A phenylalanine sits among the lysines and arginines of this site, an oily ring on a largely positive surface. It belongs to the target, the protein component of ribonuclease P from the Patescibacteria group.

Target sequence: MLPRLYRLKKKSDFNRLLKNGINSRYFNESLSIKFIGRIESQENSRFGFLVAKKYFKKATLRNKIRRKLRELIGQKLSLIKPGNDIVLIAKPGIENKKSIEIDKSLKIILEQAMLFKTQTK

The starting design is a 64-residue minibinder: MTDLEILFLSTADNYDGNDSAFAKDHPEYFPGYDNLSDKEKKEVIDLLEGIITKFVDMVLKSEQ

The two are predicted to dock like this:
Amino acid sequence: MLPRLYRLKKKSDFNRLLKNGINSRYFNESLSIKFIGRIESQENSRFGFLVAKKYFKKATLRNKIRRKLRELIGQKLSLIKPGNDIVLIAKPGIENKKSIEIDKSLKIILEQAMLFKTQTK
Amino acid sequence: MTDLEILFLSTADNYDGNDSAFAKDHPEYFPGYDNLSDKEKKEVIDLLEGIITKFVDMVLKSEQ
């Protein structure tokens, strides 16, 4: 489970993400990501998980997808760079993917966004 | 985007879709939420879901 410390919790943080994170252009078949680095922050990265009713009509399905994404991110917290505010957006079709397929898509998008800690550190 | 929309999206990972904890936690936007009728609560929930859809559509449209 993703601890509350790793969740977005301030509107000013999200407003910065909206203004500046739109230039984050990392997406794949299952996921889109927006993120922005915090100035002078060594604090843990924070995550939001958006699952829109337009594409996922049942509330139980939306909650299932949110819980799955929180679980997969929780498994990777120690590998993810600190100091970023990150929003993951579920795309249509993700509901038909196995957990291992979603995990692969998540790893790829985080790697493409350079959000994993480097091995040279 | 409005202050309400920004605030809600910043806490969207806590939204469970059945009982709006966000609306209960923010009486400055939804005074007396617990006392609303079931129909009125559904309207608040539909509004919050619409905020998510609006933002997601904006992002996915930009990816085209």

All structures and binding effects here are computed predictions, not measurements. The binder meets the target mainly through its first and third helices, covering that phenylalanine, F14, and the target's nearby L18, L50 and I89. Each new design is made from the current lead, the best so far, and compared with it.

The binder's E63, in helix 3, touches the target's F27, hydrogen bonds to S32 and forms a salt bridge with K91. Is the binder predicted to attach better after E63M? No, it attaches less well. Methionine only grazes the target's S24 and S32, and the likely problem is that it cannot replace glutamate's polar bonds.

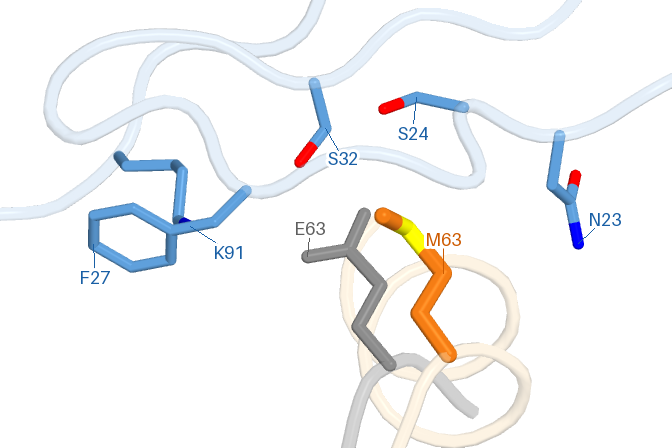
E63M, with the old side chain in gray, the new one in orange, and target residues including S24, S32 and K91 in blue. Each close-up shows one of several predicted models, with close polar atoms joined by dashes; the text goes by what most predictions agree on, which may be fewer bonds.

What does L60T do to recognition, given that this helix 3 leucine rests against the target's Y55 and K91? Predicted recognition suffers. The binder cannot be placed reliably, so there are no new contacts to interpret. Threonine branches close to the backbone and may suit the helix poorly.

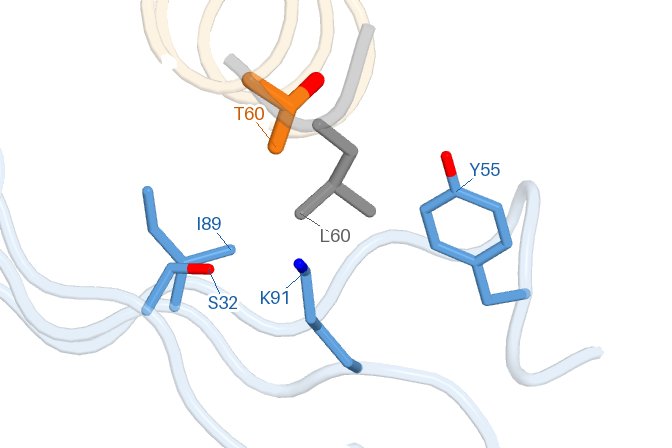
L60T beside the target's Y55, I89 and K91.

In helix 1, the binder's I6 lies against the target's K11, N15 and L18, while its N14 just brushes the target's R7. True or false: I6Q with N14W makes a weaker binder? True, predicted binding weakens. The binder repositions, with Q6 skimming the target's L8 and W14 meeting R46. Its F8 reaches the target's L50, but S10 leaves F14 and I52 leaves A52. Neither change can be blamed alone.

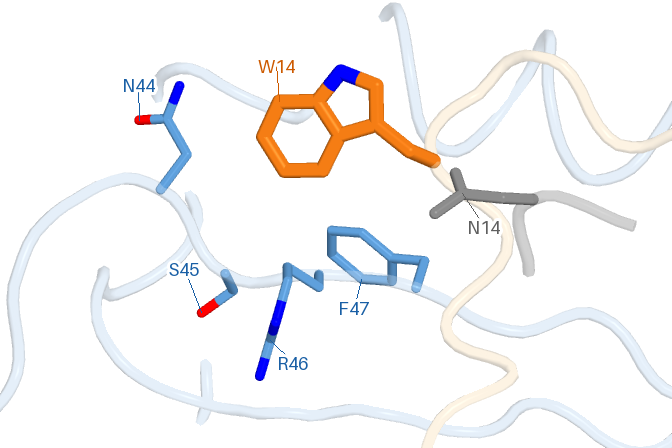
N14W near the target's S45, R46 and F47, with the old binder overlaid on the new pose.

Is binding lower or higher after I6F alone, which replaces that same isoleucine beside the target's K11, N15 and L18? Neither; the prediction is essentially the same, and the starting design remains the current lead. The binder settles differently, with F6 against the target's D85 and I86 and its S10 off the target's F14. The gains may roughly offset the losses.

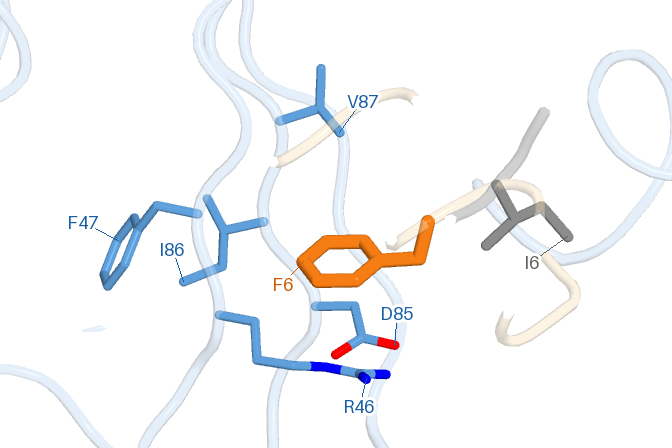
I6F near the target's D85, I86 and V87, with the old binder overlaid on the new pose.

Neither D19 in the binder's helix 2 nor S62 in helix 3 keeps a consistent hold on the target. Should the binder attach better with D19L and S62E? Yes, it is predicted to attach better, and both changes carry forward. E62 hydrogen bonds to the target's N23 and pairs with K34, while L19 makes no lasting contact. Elsewhere, the binder's D13 gains a backbone hydrogen bond with the target's R7, D16 a salt bridge with R70, and M58 a contact with L18. An acid reaching a lysine is a plausible explanation, though the changes are not tested separately.

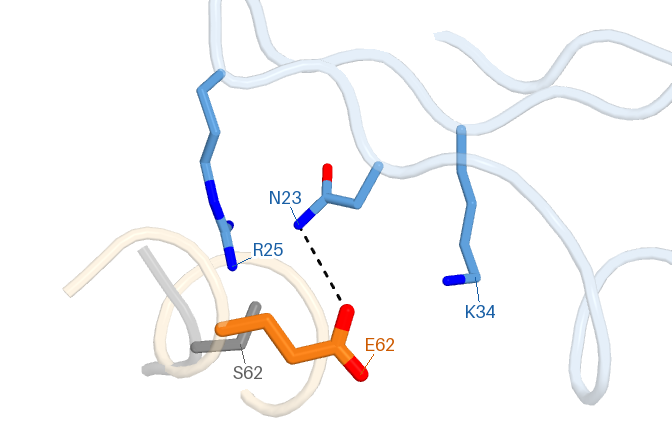
S62E with the target's N23, R25 and K34.

How is recognition affected by D16I, which replaces the binder's loop aspartate now paired with the target's R70? Predicted recognition suffers badly, and no dependable bound arrangement emerges. Isoleucine cannot form a salt bridge, and a greasy side chain is probably a poor neighbour for arginine.

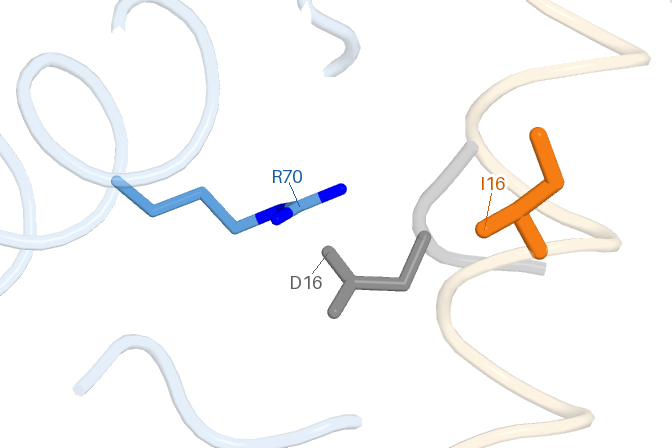
D16I beside the target's R70.

The binder's L60 still leans on the target's Y55 and K91. True or false: L60A weakens binding? False, predicted binding strengthens, and this becomes the current lead. A60 has no persistent partner. The binder's F55 gains contact with the target's I89, while its D57 loses some contact with K54. These shifts do not clearly explain the gain. Alanine and leucine both favor helices more than threonine does, so helix preference may matter here more than touching the target.

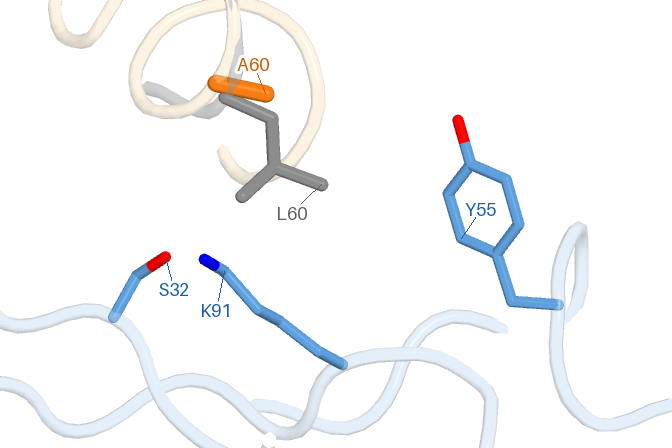
L60A with the target's S32, Y55 and K91.

A12, in the binder's helix 1, has no regular contact with the target. Is predicted binding lower or higher after A12Q? Higher, and the change joins the current lead. Glutamine hydrogen bonds to the backbone of the target's F49 and lies against L50, so its length and amide tip seem well suited to this strand. The binder's N14 also gains a hydrogen bond to the target's L8 backbone, and its D16 adds a salt bridge with R7.

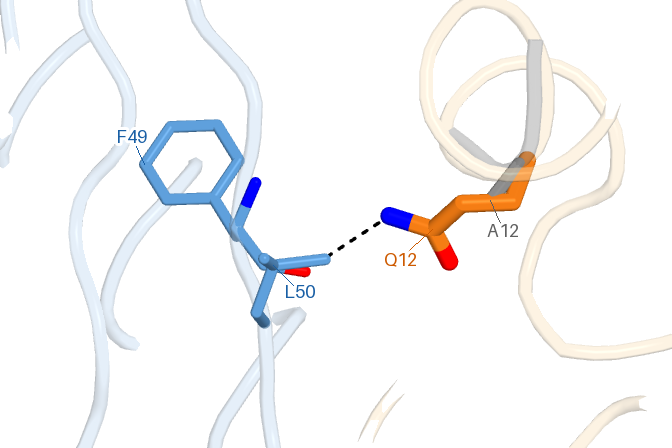
A12Q beside the target's F49 and L50.

The binder's L7 touches the target's K11, and its E62 bonds with N23 and K34. Does it attach better with L7I and E62D together? No, it is predicted to attach far less well. D62 keeps the target's N23 but loses K34, and the binder moves, bringing I7 onto F14 and L50. Despite other new contacts, its M1, I6 and L9 leave the target's L18, K11 and F14, respectively. The shorter acid, the altered branching in helix 1, or both could be responsible.

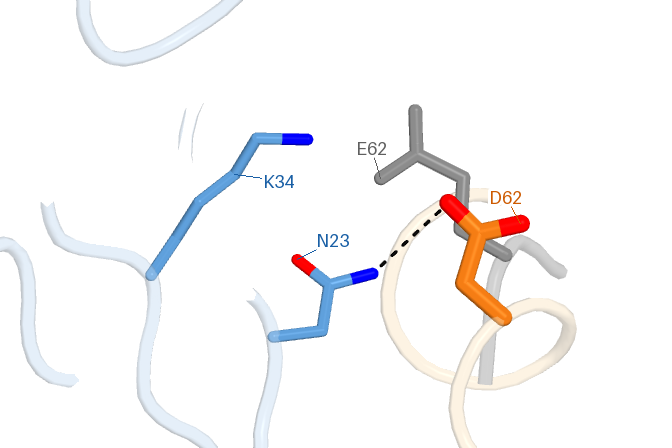
E62D with the target's N23 and K34.

What happens to recognition with L9Y, at the helix 1 leucine nestled against the target's F14 and L50? It drops sharply in the prediction. Tyrosine keeps F14 but loses L50. Helix 3 picks up contacts, yet the binder's D13 lets go of the target's G48 and F49, and its N14 releases the L8 backbone. The larger ring probably keeps this stretch of helix 1 from seating closely.

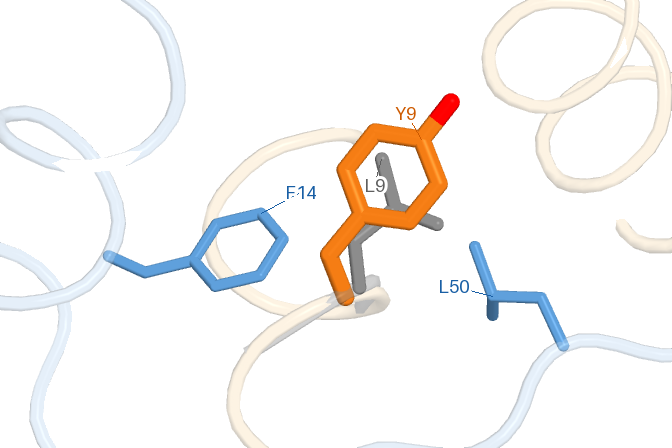
L9Y beside the target's F14 and L50.

The binder's M58, in helix 3, rests on the target's L18. True or false: M58F makes binding weaker? True, it is predicted to be much weaker. Phenylalanine still touches L18, while the binder's E63 loses a hydrogen bond it has by now formed with the target's S24. That hardly explains so large a drop, though a rigid ring may fit less comfortably than flexible methionine.

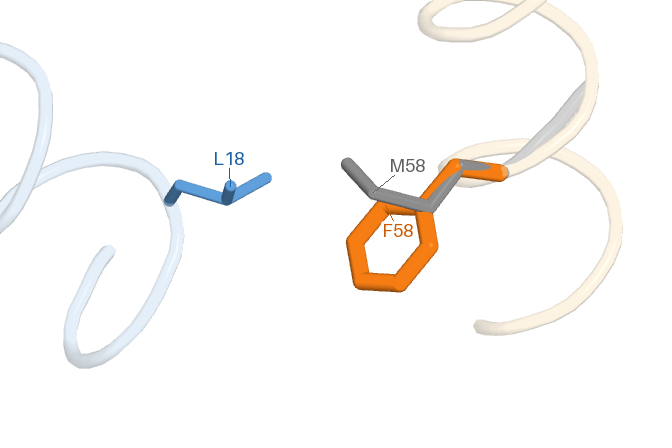
M58F next to the target's L18.

Also in helix 3, I52 contacts the target's L50 and A52, and E63 hydrogen bonds to its S24 and S32. Is attachment expected to improve with I52L and E63K? No, it is far poorer, and the binder has no trustworthy placement. Lysine may be unwelcome near the target's K91, and leucine may fit differently, but their effects cannot be separated.

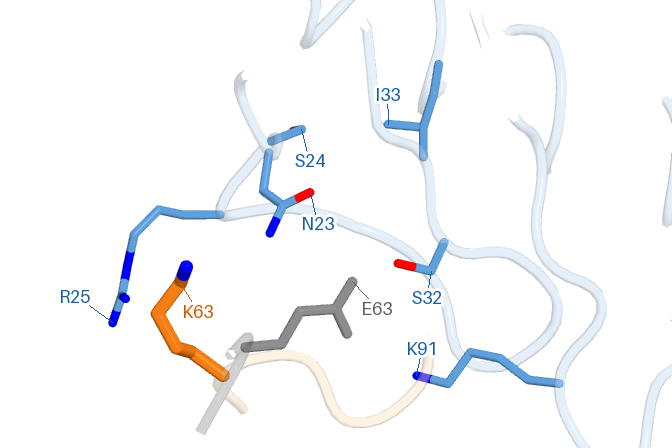
E63K among target residues including S24, S32 and K91.

How does recognition respond to L9E, which puts an acid where the binder's leucine meets the target's F14 and L50? Computed recognition suffers greatly. E9 retains only F14, and the binder slides into another position. Its V56 reaches the target's L50, but L7 leaves K11, and S10 loses both F14 and its backbone bond with K9. Even on a positive target, this oily patch seems to be a poor place for a negative charge.

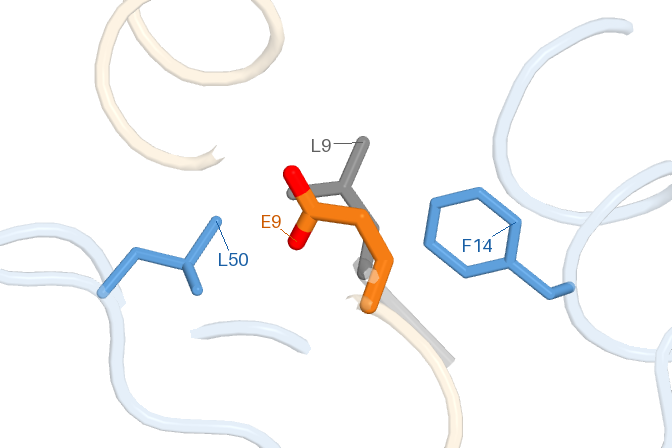
L9E with the target's F14 and L50.

D57, in the binder's helix 3, forms a salt bridge with the target's K54 and a hydrogen bond with Y55. Is modelled binding lower or higher after D57F? Neither; it is about the same, and the current lead keeps D57. The ring lies against both K54 and Y55, while the binder's E63 loses its bond to the target's S24. Nonpolar contact apparently makes up for the polar bonds.

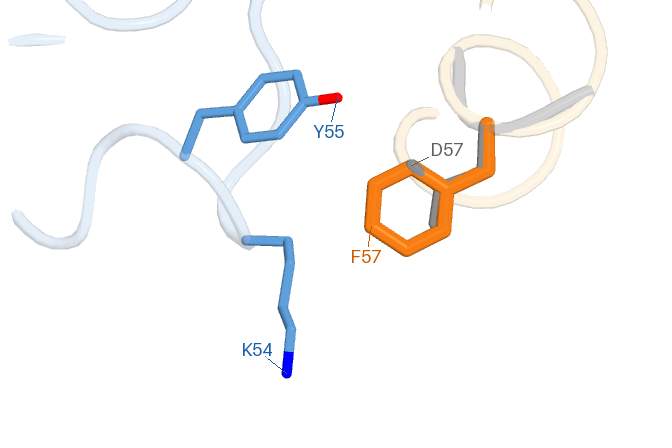
D57F beside the target's K54 and Y55.

Does the binder attach better when L9Y, at the leucine against the target's F14 and L50, comes with T11R, at a threonine touching the target's K9? No, predicted attachment is far worse. The binder shifts, leaving Y9 just brushing the target's D85 and R11 without a stable partner. Some contacts form elsewhere, but its M1 leaves the target's L18, and I6 and L7 leave K11. This fits the result for L9Y alone, with no sign of rescue by arginine.

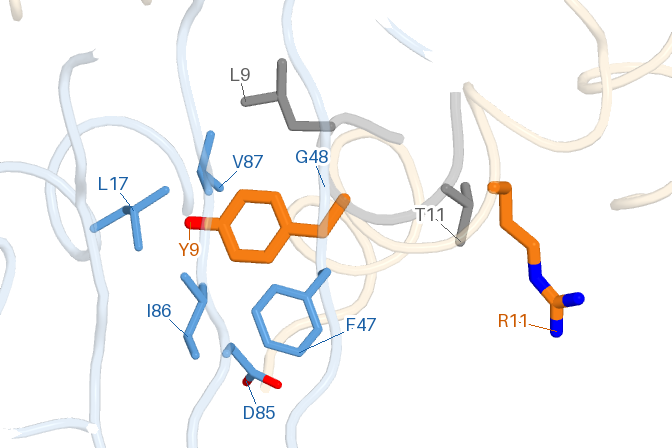
L9Y and T11R with target residues including F47, D85 and V87, and the old binder overlaid on the new pose.

The binder's D13, in helix 1, makes a backbone hydrogen bond with the target's R7, touches G48 and hydrogen bonds to the F49 backbone. What is the effect of D13R on recognition? It is predicted to suffer severely. Arginine ends up against the target's R46, positive beside positive. The binder's E63 regains the target's K91, but its L7, L9 and S10 lose their holds on K11, L50 and K9, respectively. Repulsion and extra bulk probably loosen helix 1.

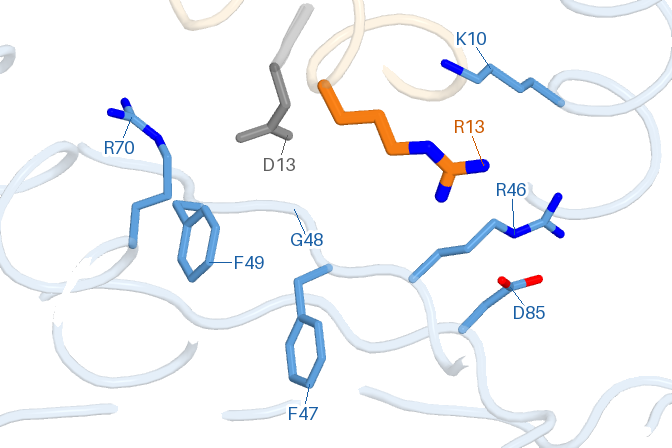
D13R among target residues including R46, G48 and F49.

The best design overall carries A12Q, D19L, L60A and S62E. It is predicted to bind far better than the start, with a confidently modelled interface.

Final sequence: MTDLEILFLSTQDNYDGNLSAFAKDHPEYFPGYDNLSDKEKKEVIDLLEGIITKFVDMVAKEEQ

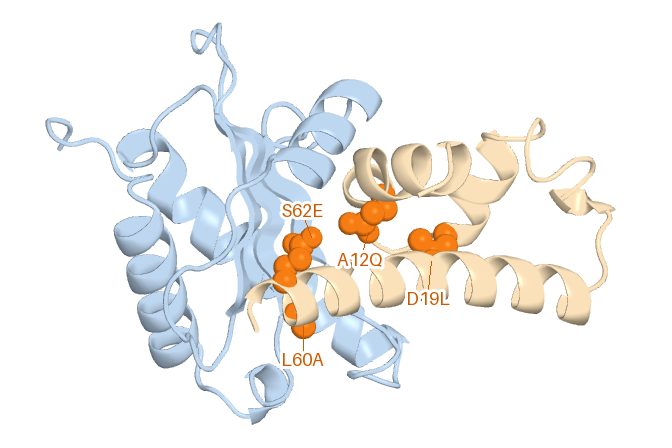
The whole final complex, with the target in pale blue, the binder in pale orange and the side chains that differ from the start as orange spheres.

The predictions favor a closely fitted hydrophobic centre. The binder's L9, I52, F55, V56, M58 and V59 cover the target's F14, L18, L50, A52 and I89. Leucine is preferred to tyrosine or glutamate at binder position 9, and methionine to phenylalanine at 58.

Around that centre, they favor polar side chains that reach the target's backbone, as the binder's Q12, D13 and N14 do. They also favor well-placed acids: D16 by the target's R7 and R70, E62 by its N23 and K34, and E63 by its S24 and S32. Binder position 60 does best with small, helix-friendly alanine, while 6 and 57 tolerate phenylalanine without a predicted gain. The things to avoid are bulk or charge at binder position 9, a positive side chain at 13, threonine at 60, and greasy replacements for the acids at 16 and 63.